The target is a Ras-associating domain-containing protein from Ecdysozoa, possibly a single domain of it.

Target sequence, whose residues are written without a prefix: MELKVYVDNLPRLISGINRRTTCQEVIYALAHATGKTGRFVLVEKWRTSERSLAPHDKPLELLLKWGEYAQDVQFVLRCLGEHRAPSRASDETNDVPGAGGSAF

Starting antibody Fv, numbered sequentially along its heavy (H:) and light (L:) chains: VH: QVQLVQSGGEVKKPGASVKVSCKASGYTFTNYTISWVRQAPGQGLEWMGWIYLKYGISNYEQKFQGRVTMTTDTSTGTAYMELRSLTSDDTAVYYCARRIIRRISPDSDTETVVWGQGTTVTVSS VL: DIQLTQSPDSLAVSLGERATINCKSSQSLYDSRLKREVLAWYQQKPGQPPKLLIYWASNRASGVPDRFSGSGSGTDFTLTISSLQAEDVAVYYCQQQAPITSTFGGGTKVDIK

Folding the sequences together gives this model.
């Protein structure tokens, strides 16, 4: 099965998806395929409504919960923020807490 | 123009299974959901479940869990509903249906629902 | 599970008069993802599949005459036929279109007189 995910407004197809596939696994596959780095989250979009997904959420289970409205649901890869090189003597933090995204 | 054409009526004995087909025509996409709804004689509409054809993933009404299987053949655009361990209470007309949503503007859609013609299943000794 | 209760079970209305059908839900039908009251109304005539009249509580489906209107929010919904015509003799169903499951109301039979 293939899942469509928009990356930089371009559609990408991710193969090998099943009902148990997690958002974290999708993000990892996209990072591997595109060479992108940073912190990312998968976003569920319907019309102008958006919701950030947790790493353990399962895209196919979410589509099933949309029922008859699933055809217009889009998944979008979004950057949460930049990974920063350390710029100070105590430089050890480069993550944004609480967003629910995955880094790679 | 979407049409849903269902398989013909069937007479079954208690304990048998029935498999009803629902073929979409005029369009080849499988990125949509088919709902299955039945209606016993003189009774109201009863939702059985739906299947998202592209991924073959389905959700069933609890009373049918374990007895119903919904499947798809994407090469023909056909959805199937199989109901097992039939009893006389399963005598009904079985419908497939598809909701079609067309966006007019960011805040406005139009919807239609296309129904199959119905398949009469009679369960009797 | 969401239960839908329709009232009345049957209704007789003179030609050209107003028919009013109620649907009450056990839970709010507002869907925060869709930002809509996800309730539909269907008309069914004998020997025919149902026909969609109203979606999202108040939106008339394409080709449905202006005499049909839907209203309500939360748990209380109404289908109104402003001027009953002979072709409106049918059974009417409300349906909630929740994302996980769907249910129908018990139906309301509408007759002339």

All structures and binding outcomes here are computed predictions, not experimental measurements.

The first variant is H:S35->I + H:Y55->M + H:S58->D + H:R103->L. In the starting design, which serves as the reference, H:S35 (CDR-H1) grazes E68, and H:S58 (CDR-H2) grazes R19 and L64. H:Y55 (CDR-H2) lies against M1, L60 and L63 and hydrogen-bonds to the E2 backbone, while H:R103 (CDR-H3) sits against the like-charged R47. This binder is predicted to bind far more weakly than the reference. H:I35 meets E68, H:M55 touches E2, L3 and L60, H:D58 only brushes L64, and H:L103 contacts W46 and R47. Losing the ring on M1 and L63, or placing a nonpolar group against E68, may outweigh any relief of charge repulsion, but the effects cannot be separated.

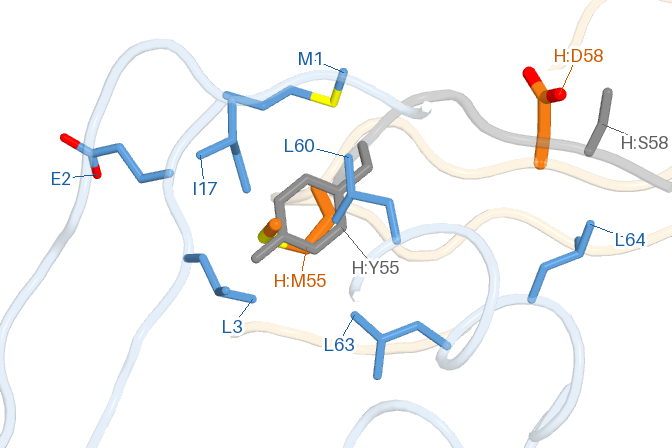
H:Y55->M and H:S58->D near M1, E2, L3, L60, L63 and L64, with old side chains gray, new ones orange and target residues blue. Each close-up shows one of several predicted models, with close polar atoms joined by dashes; only those that persist from model to model count as bonds in the text.

H:W50->T replaces a CDR-H2 tryptophan that rests on the target loop at G67 and E68. Following this mutation, the binder is expected to bind about as tightly as the reference, which stays unchanged. H:T50 makes no persistent contact, but H:Y52 reaches L64, H:N59 hydrogen-bonds to R19, and H:R98 forms a salt bridge with E68. These contacts may make up for the missing indole.

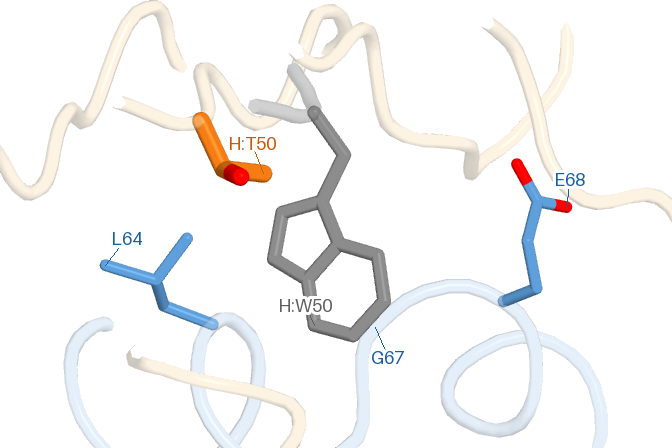
H:W50->T with L64, G67 and E68.

H:W50->E puts an acid in place of the same contact with G67 and E68. For this variant, binding is expected to decrease relative to the reference. H:E50 only skims L64. The H:R98 salt bridge appears again and H:I57 reaches R19, but H:Y52 leaves A70 and L:R33 loses its hydrogen bond to the K65 backbone. Since threonine is tolerated, the likely problem is a negative charge near E68 rather than the loss of bulk.

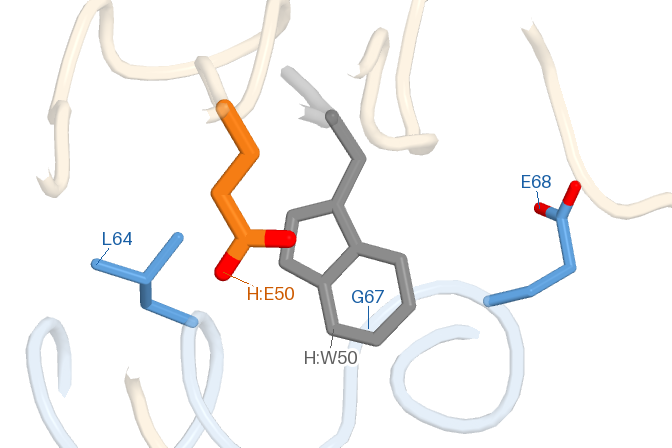
H:W50->E with L64, G67 and E68.

H:Y52->F removes the hydroxyl from a CDR-H2 ring that packs against L63 and A70. This binder is predicted to bind about as strongly as the reference, and the mutation is not kept. H:F52 retains both contacts, suggesting that the hydroxyl adds little on this nonpolar surface.

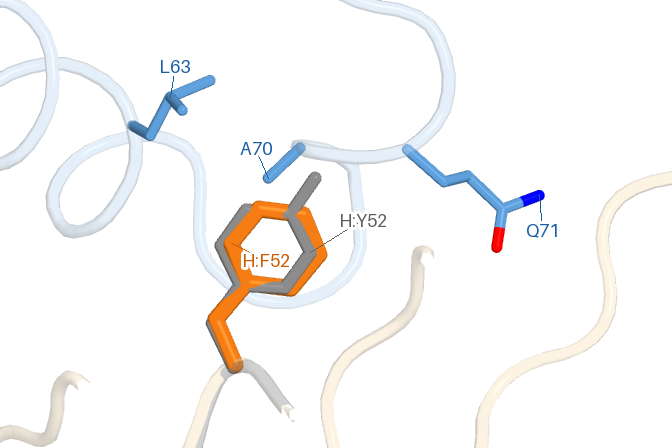
H:Y52->F with L63, A70 and Q71.

The next variant is H:Y32->N + H:S35->D + H:Y55->Q + H:R99->K. In CDR-H1, H:Y32 and H:S35 lightly touch Q71 and E68, respectively. H:Y55 covers M1, L60 and L63 and bonds to the E2 backbone, and H:R99 (CDR-H3) lies against E68 and Y69, forming a salt bridge with E68. With these mutations, the binder is expected to bind less tightly. It adopts a different pose, in which H:Q55 touches E25 and the other new residues have no lasting contact. Altering the hydrophobic contact and the surroundings of E68 together may undermine the original pose, though no single mutation can be blamed.

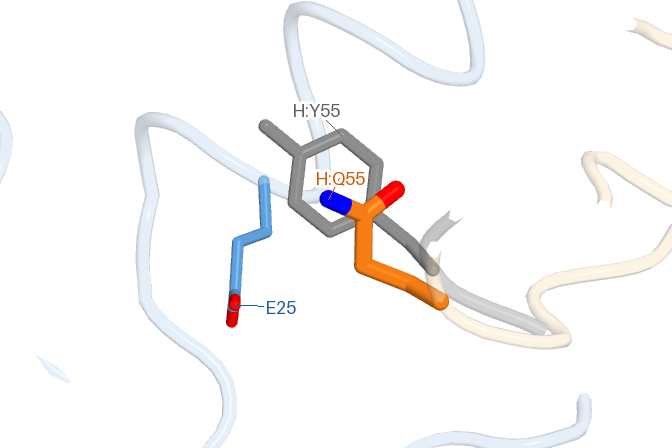
H:Y55->Q near E25, with the old binder superimposed on the new pose.

L:P99->V changes a CDR-L3 proline that sits against K65. Binding is expected to stay roughly level with the reference, so proline remains. L:V99 has no stable contact, while the L:R33 backbone gains a hydrogen bond to S49 and L:Q97 gains one to E68. The proline contact appears either minor or replaceable.

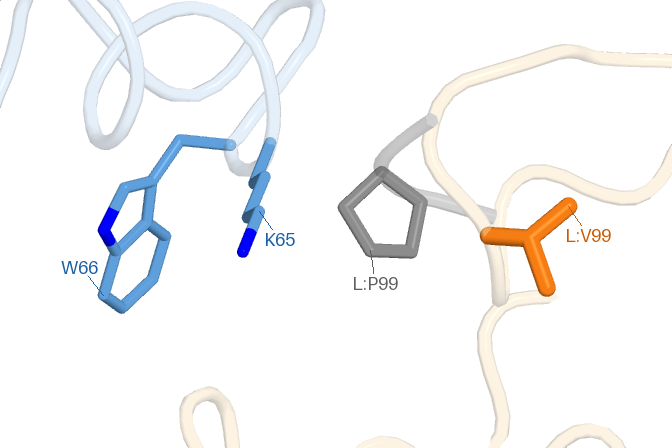
L:P99->V with K65 and W66.

H:Y52->W enlarges the ring that lies on L63 and A70. This binder is predicted to bind far more weakly than the reference. No reliable pose emerges, so its contacts cannot be interpreted. One possibility is that the indole is too large for a site that accepts tyrosine and phenylalanine.

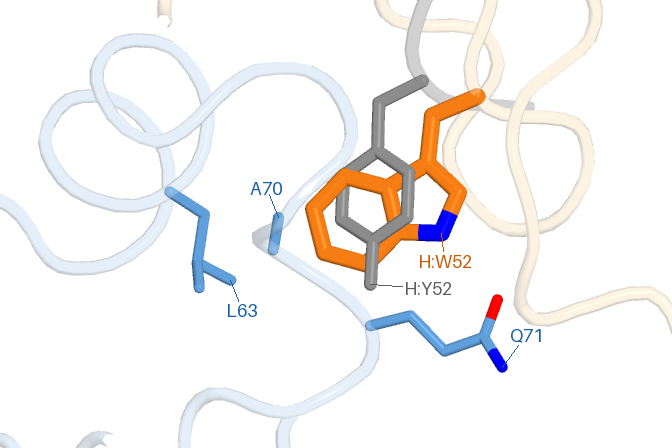
H:Y52->W with L63, A70 and Q71.

H:I57->V shortens a CDR-H2 side chain that touches the helical residues L60 and L64. Following this mutation, the binder is expected to hold the target less tightly. H:V57 keeps L64 but no longer reaches L60. Meanwhile Q71 trades its packing against H:N31 for H:Y52 and gains hydrogen bonds with the H:T33 and H:R99 backbones. Reduced coverage of the leucines plausibly explains the decline.

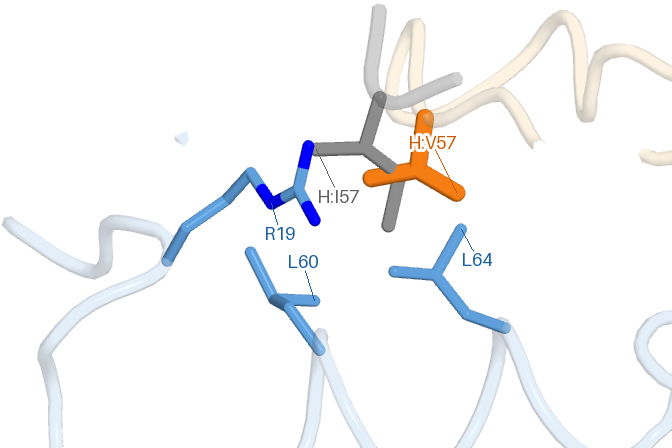
H:I57->V with R19, L60 and L64.

H:Y52->S exchanges the ring on L63 and A70 for a small polar group. Predicted binding decreases relative to the reference. H:S52 makes no sustained contact, and H:Y55 loses its bond to the E2 backbone, although H:T33 gains one to E68. The ring probably both fills this space and helps position its CDR-H2 neighbours.

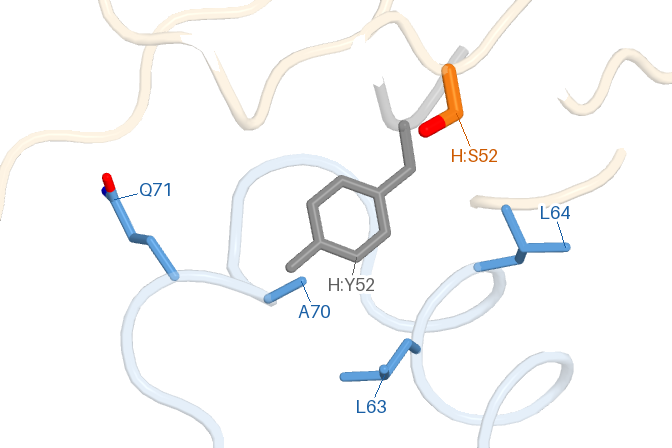
H:Y52->S with L63, L64, A70 and Q71.

H:N59->F replaces a CDR-H2 asparagine that lies against L64. This binder is predicted to bind about as strongly as the reference, and it is not carried forward. The pose changes, with H:F59 resting on R12 and L13, so the result says little about how phenylalanine would suit the original site.

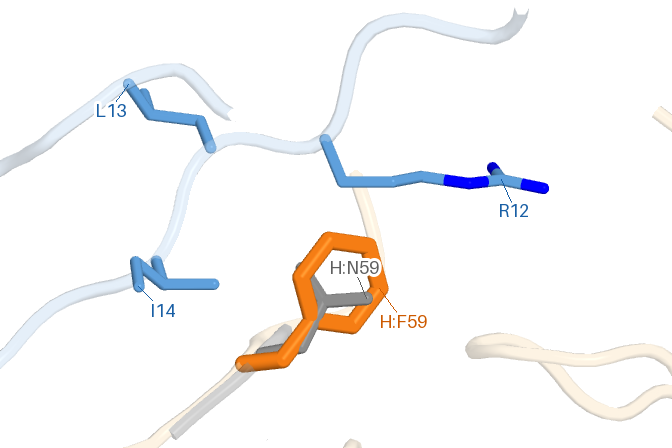
H:N59->F near R12, L13 and I14, with the old binder superimposed on the new pose.

H:Y52->E substitutes a carboxylate for the ring contacting L63 and A70. With this mutation, the binder is expected to bind far less tightly. H:E52 finds no steady partner, and the bond from H:Y55 to E2 is again lost. The larger penalty than with serine suggests that a charge beside this nonpolar surface adds to the cost of losing the ring.

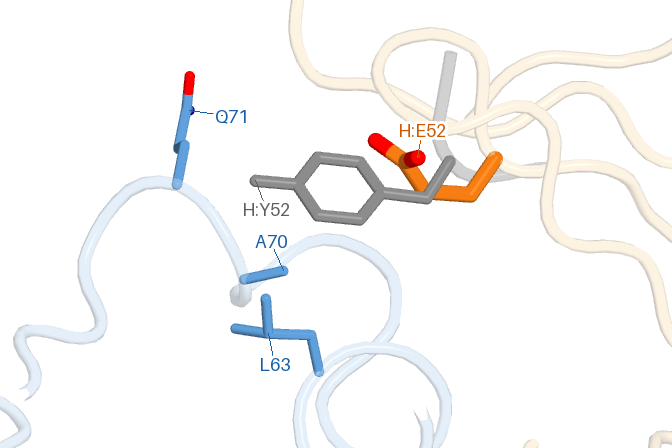
H:Y52->E with L63, A70 and Q71.

H:Y55->F removes the hydroxyl from the residue that covers M1, L60 and L63 and bonds to the E2 backbone. Binding is expected to increase, and this variant becomes the reference. H:F55 gives up the hydrogen bond but keeps the packing and extends it to I17. H:T33 gains hydrogen bonds to Q71 and the E68 backbone, while packing of H:N31 on Q71 and of H:I57 on L60 is lost. A wholly nonpolar ring seems to suit this hydrophobic patch better, and the adjustment around H:T33 may also help.

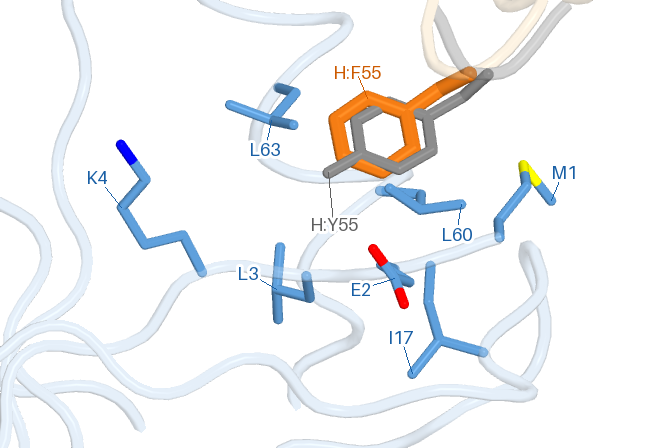
H:Y55->F with M1, E2, I17, L60 and L63.

H:Y32->F + H:I101->S + H:E111->M + L:L34->I is built on that reference. There, H:Y32 grazes Q71, and in CDR-H3, H:I101 packs against Y69 and D72 while H:E111 brushes Y69. L:L34 (CDR-L1) lies against W46, W66 and Y69. This binder is predicted to bind more strongly and becomes the reference. H:F32 still grazes Q71, H:S101 only skims R47 and D72, H:M111 has no persistent contact, and L:I34 keeps the same aromatic partners. W46 gains L:W56 and loses L:R36, H:R99 packs against E68, and H:F55 leaves I17. Repacking around the aromatic cluster, or removing an acid from the vicinity of E68 and D72, could help, but no mutation can be credited alone.

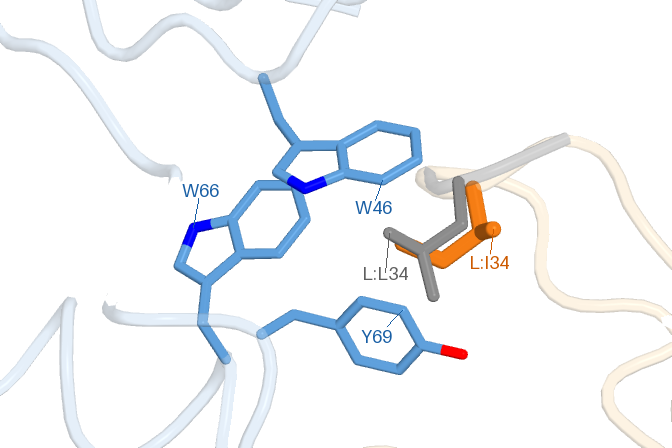
L:L34->I with W46, W66 and Y69.

H:S108->E changes a CDR-H3 serine that has no steady contact with the target. Following this mutation, the binder is expected to bind more tightly, and it becomes the reference. H:E108 makes no lasting contact either. Y69 gains a hydrogen bond with the L:Q97 backbone and packing from L:P99, while the bonds from H:S35 to E68 and from L:W56 to Y69 disappear. The contacts do not clearly explain the gain, which may be indirect.

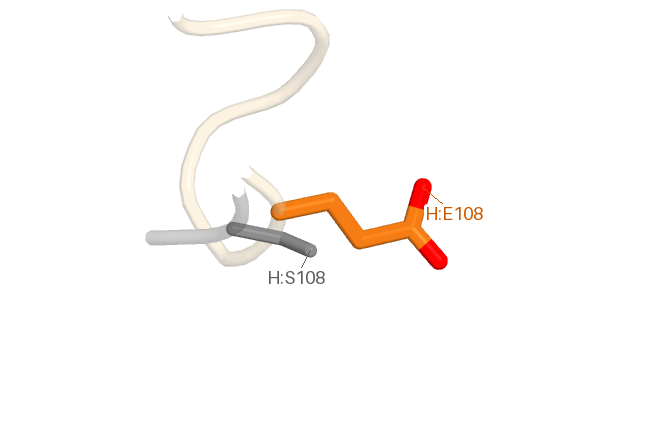
H:S108->E, with no target residue close enough to be drawn.

The best design carries H:Y32->F + H:Y55->F + H:I101->S + H:S108->E + H:E111->M + L:L34->I. It is predicted to bind far more strongly than the starting design, and its interface is modelled with confidence.

Final sequence: VH: QVQLVQSGGEVKKPGASVKVSCKASGYTFTNFTISWVRQAPGQGLEWMGWIYLKFGISNYEQKFQGRVTMTTDTSTGTAYMELRSLTSDDTAVYYCARRISRRISPDEDTMTVVWGQGTTVTVSS VL: DIQLTQSPDSLAVSLGERATINCKSSQSLYDSRIKREVLAWYQQKPGQPPKLLIYWASNRASGVPDRFSGSGSGTDFTLTISSLQAEDVAVYYCQQQAPITSTFGGGTKVDIK

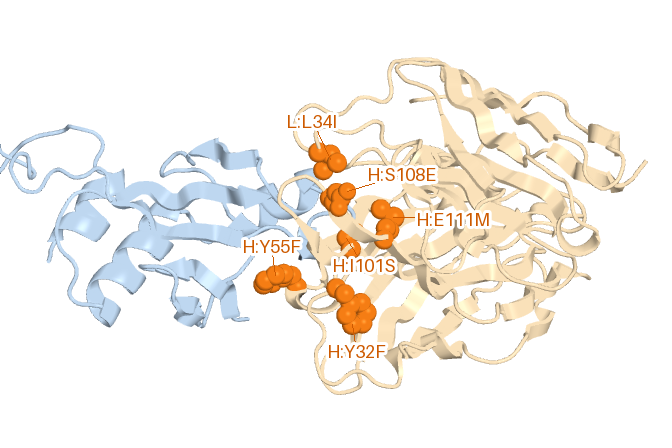
The whole final complex, with the target pale blue, the binder pale orange and side chains that differ from the start as orange spheres.

The predictions favor nonpolar CDR-H2 side chains over the target's M1, I17, L60, L63, L64 and A70. That means phenylalanine at H:55, isoleucine rather than valine at H:57, and tyrosine or phenylalanine at H:52. H:50 is more permissive, accepting tryptophan or threonine.

The best model also pairs H:R99 with E68 and H:D109 with R47, hydrogen-bonds H:T33 to E68 and Q71, and sets the aliphatic L:I34 against W46, W66 and Y69, with L:R33 and CDR-L3 contacting the stretch from K65 to Y69. Most of these contacts are not tested individually, so their importance is inferred from the structure.

The predictions disfavor glutamate at H:50 or H:52, and replacing the H:52 ring with something as small as serine or as large as tryptophan. Methionine and glutamine at H:55 are also suspect, although they appear only alongside other mutations.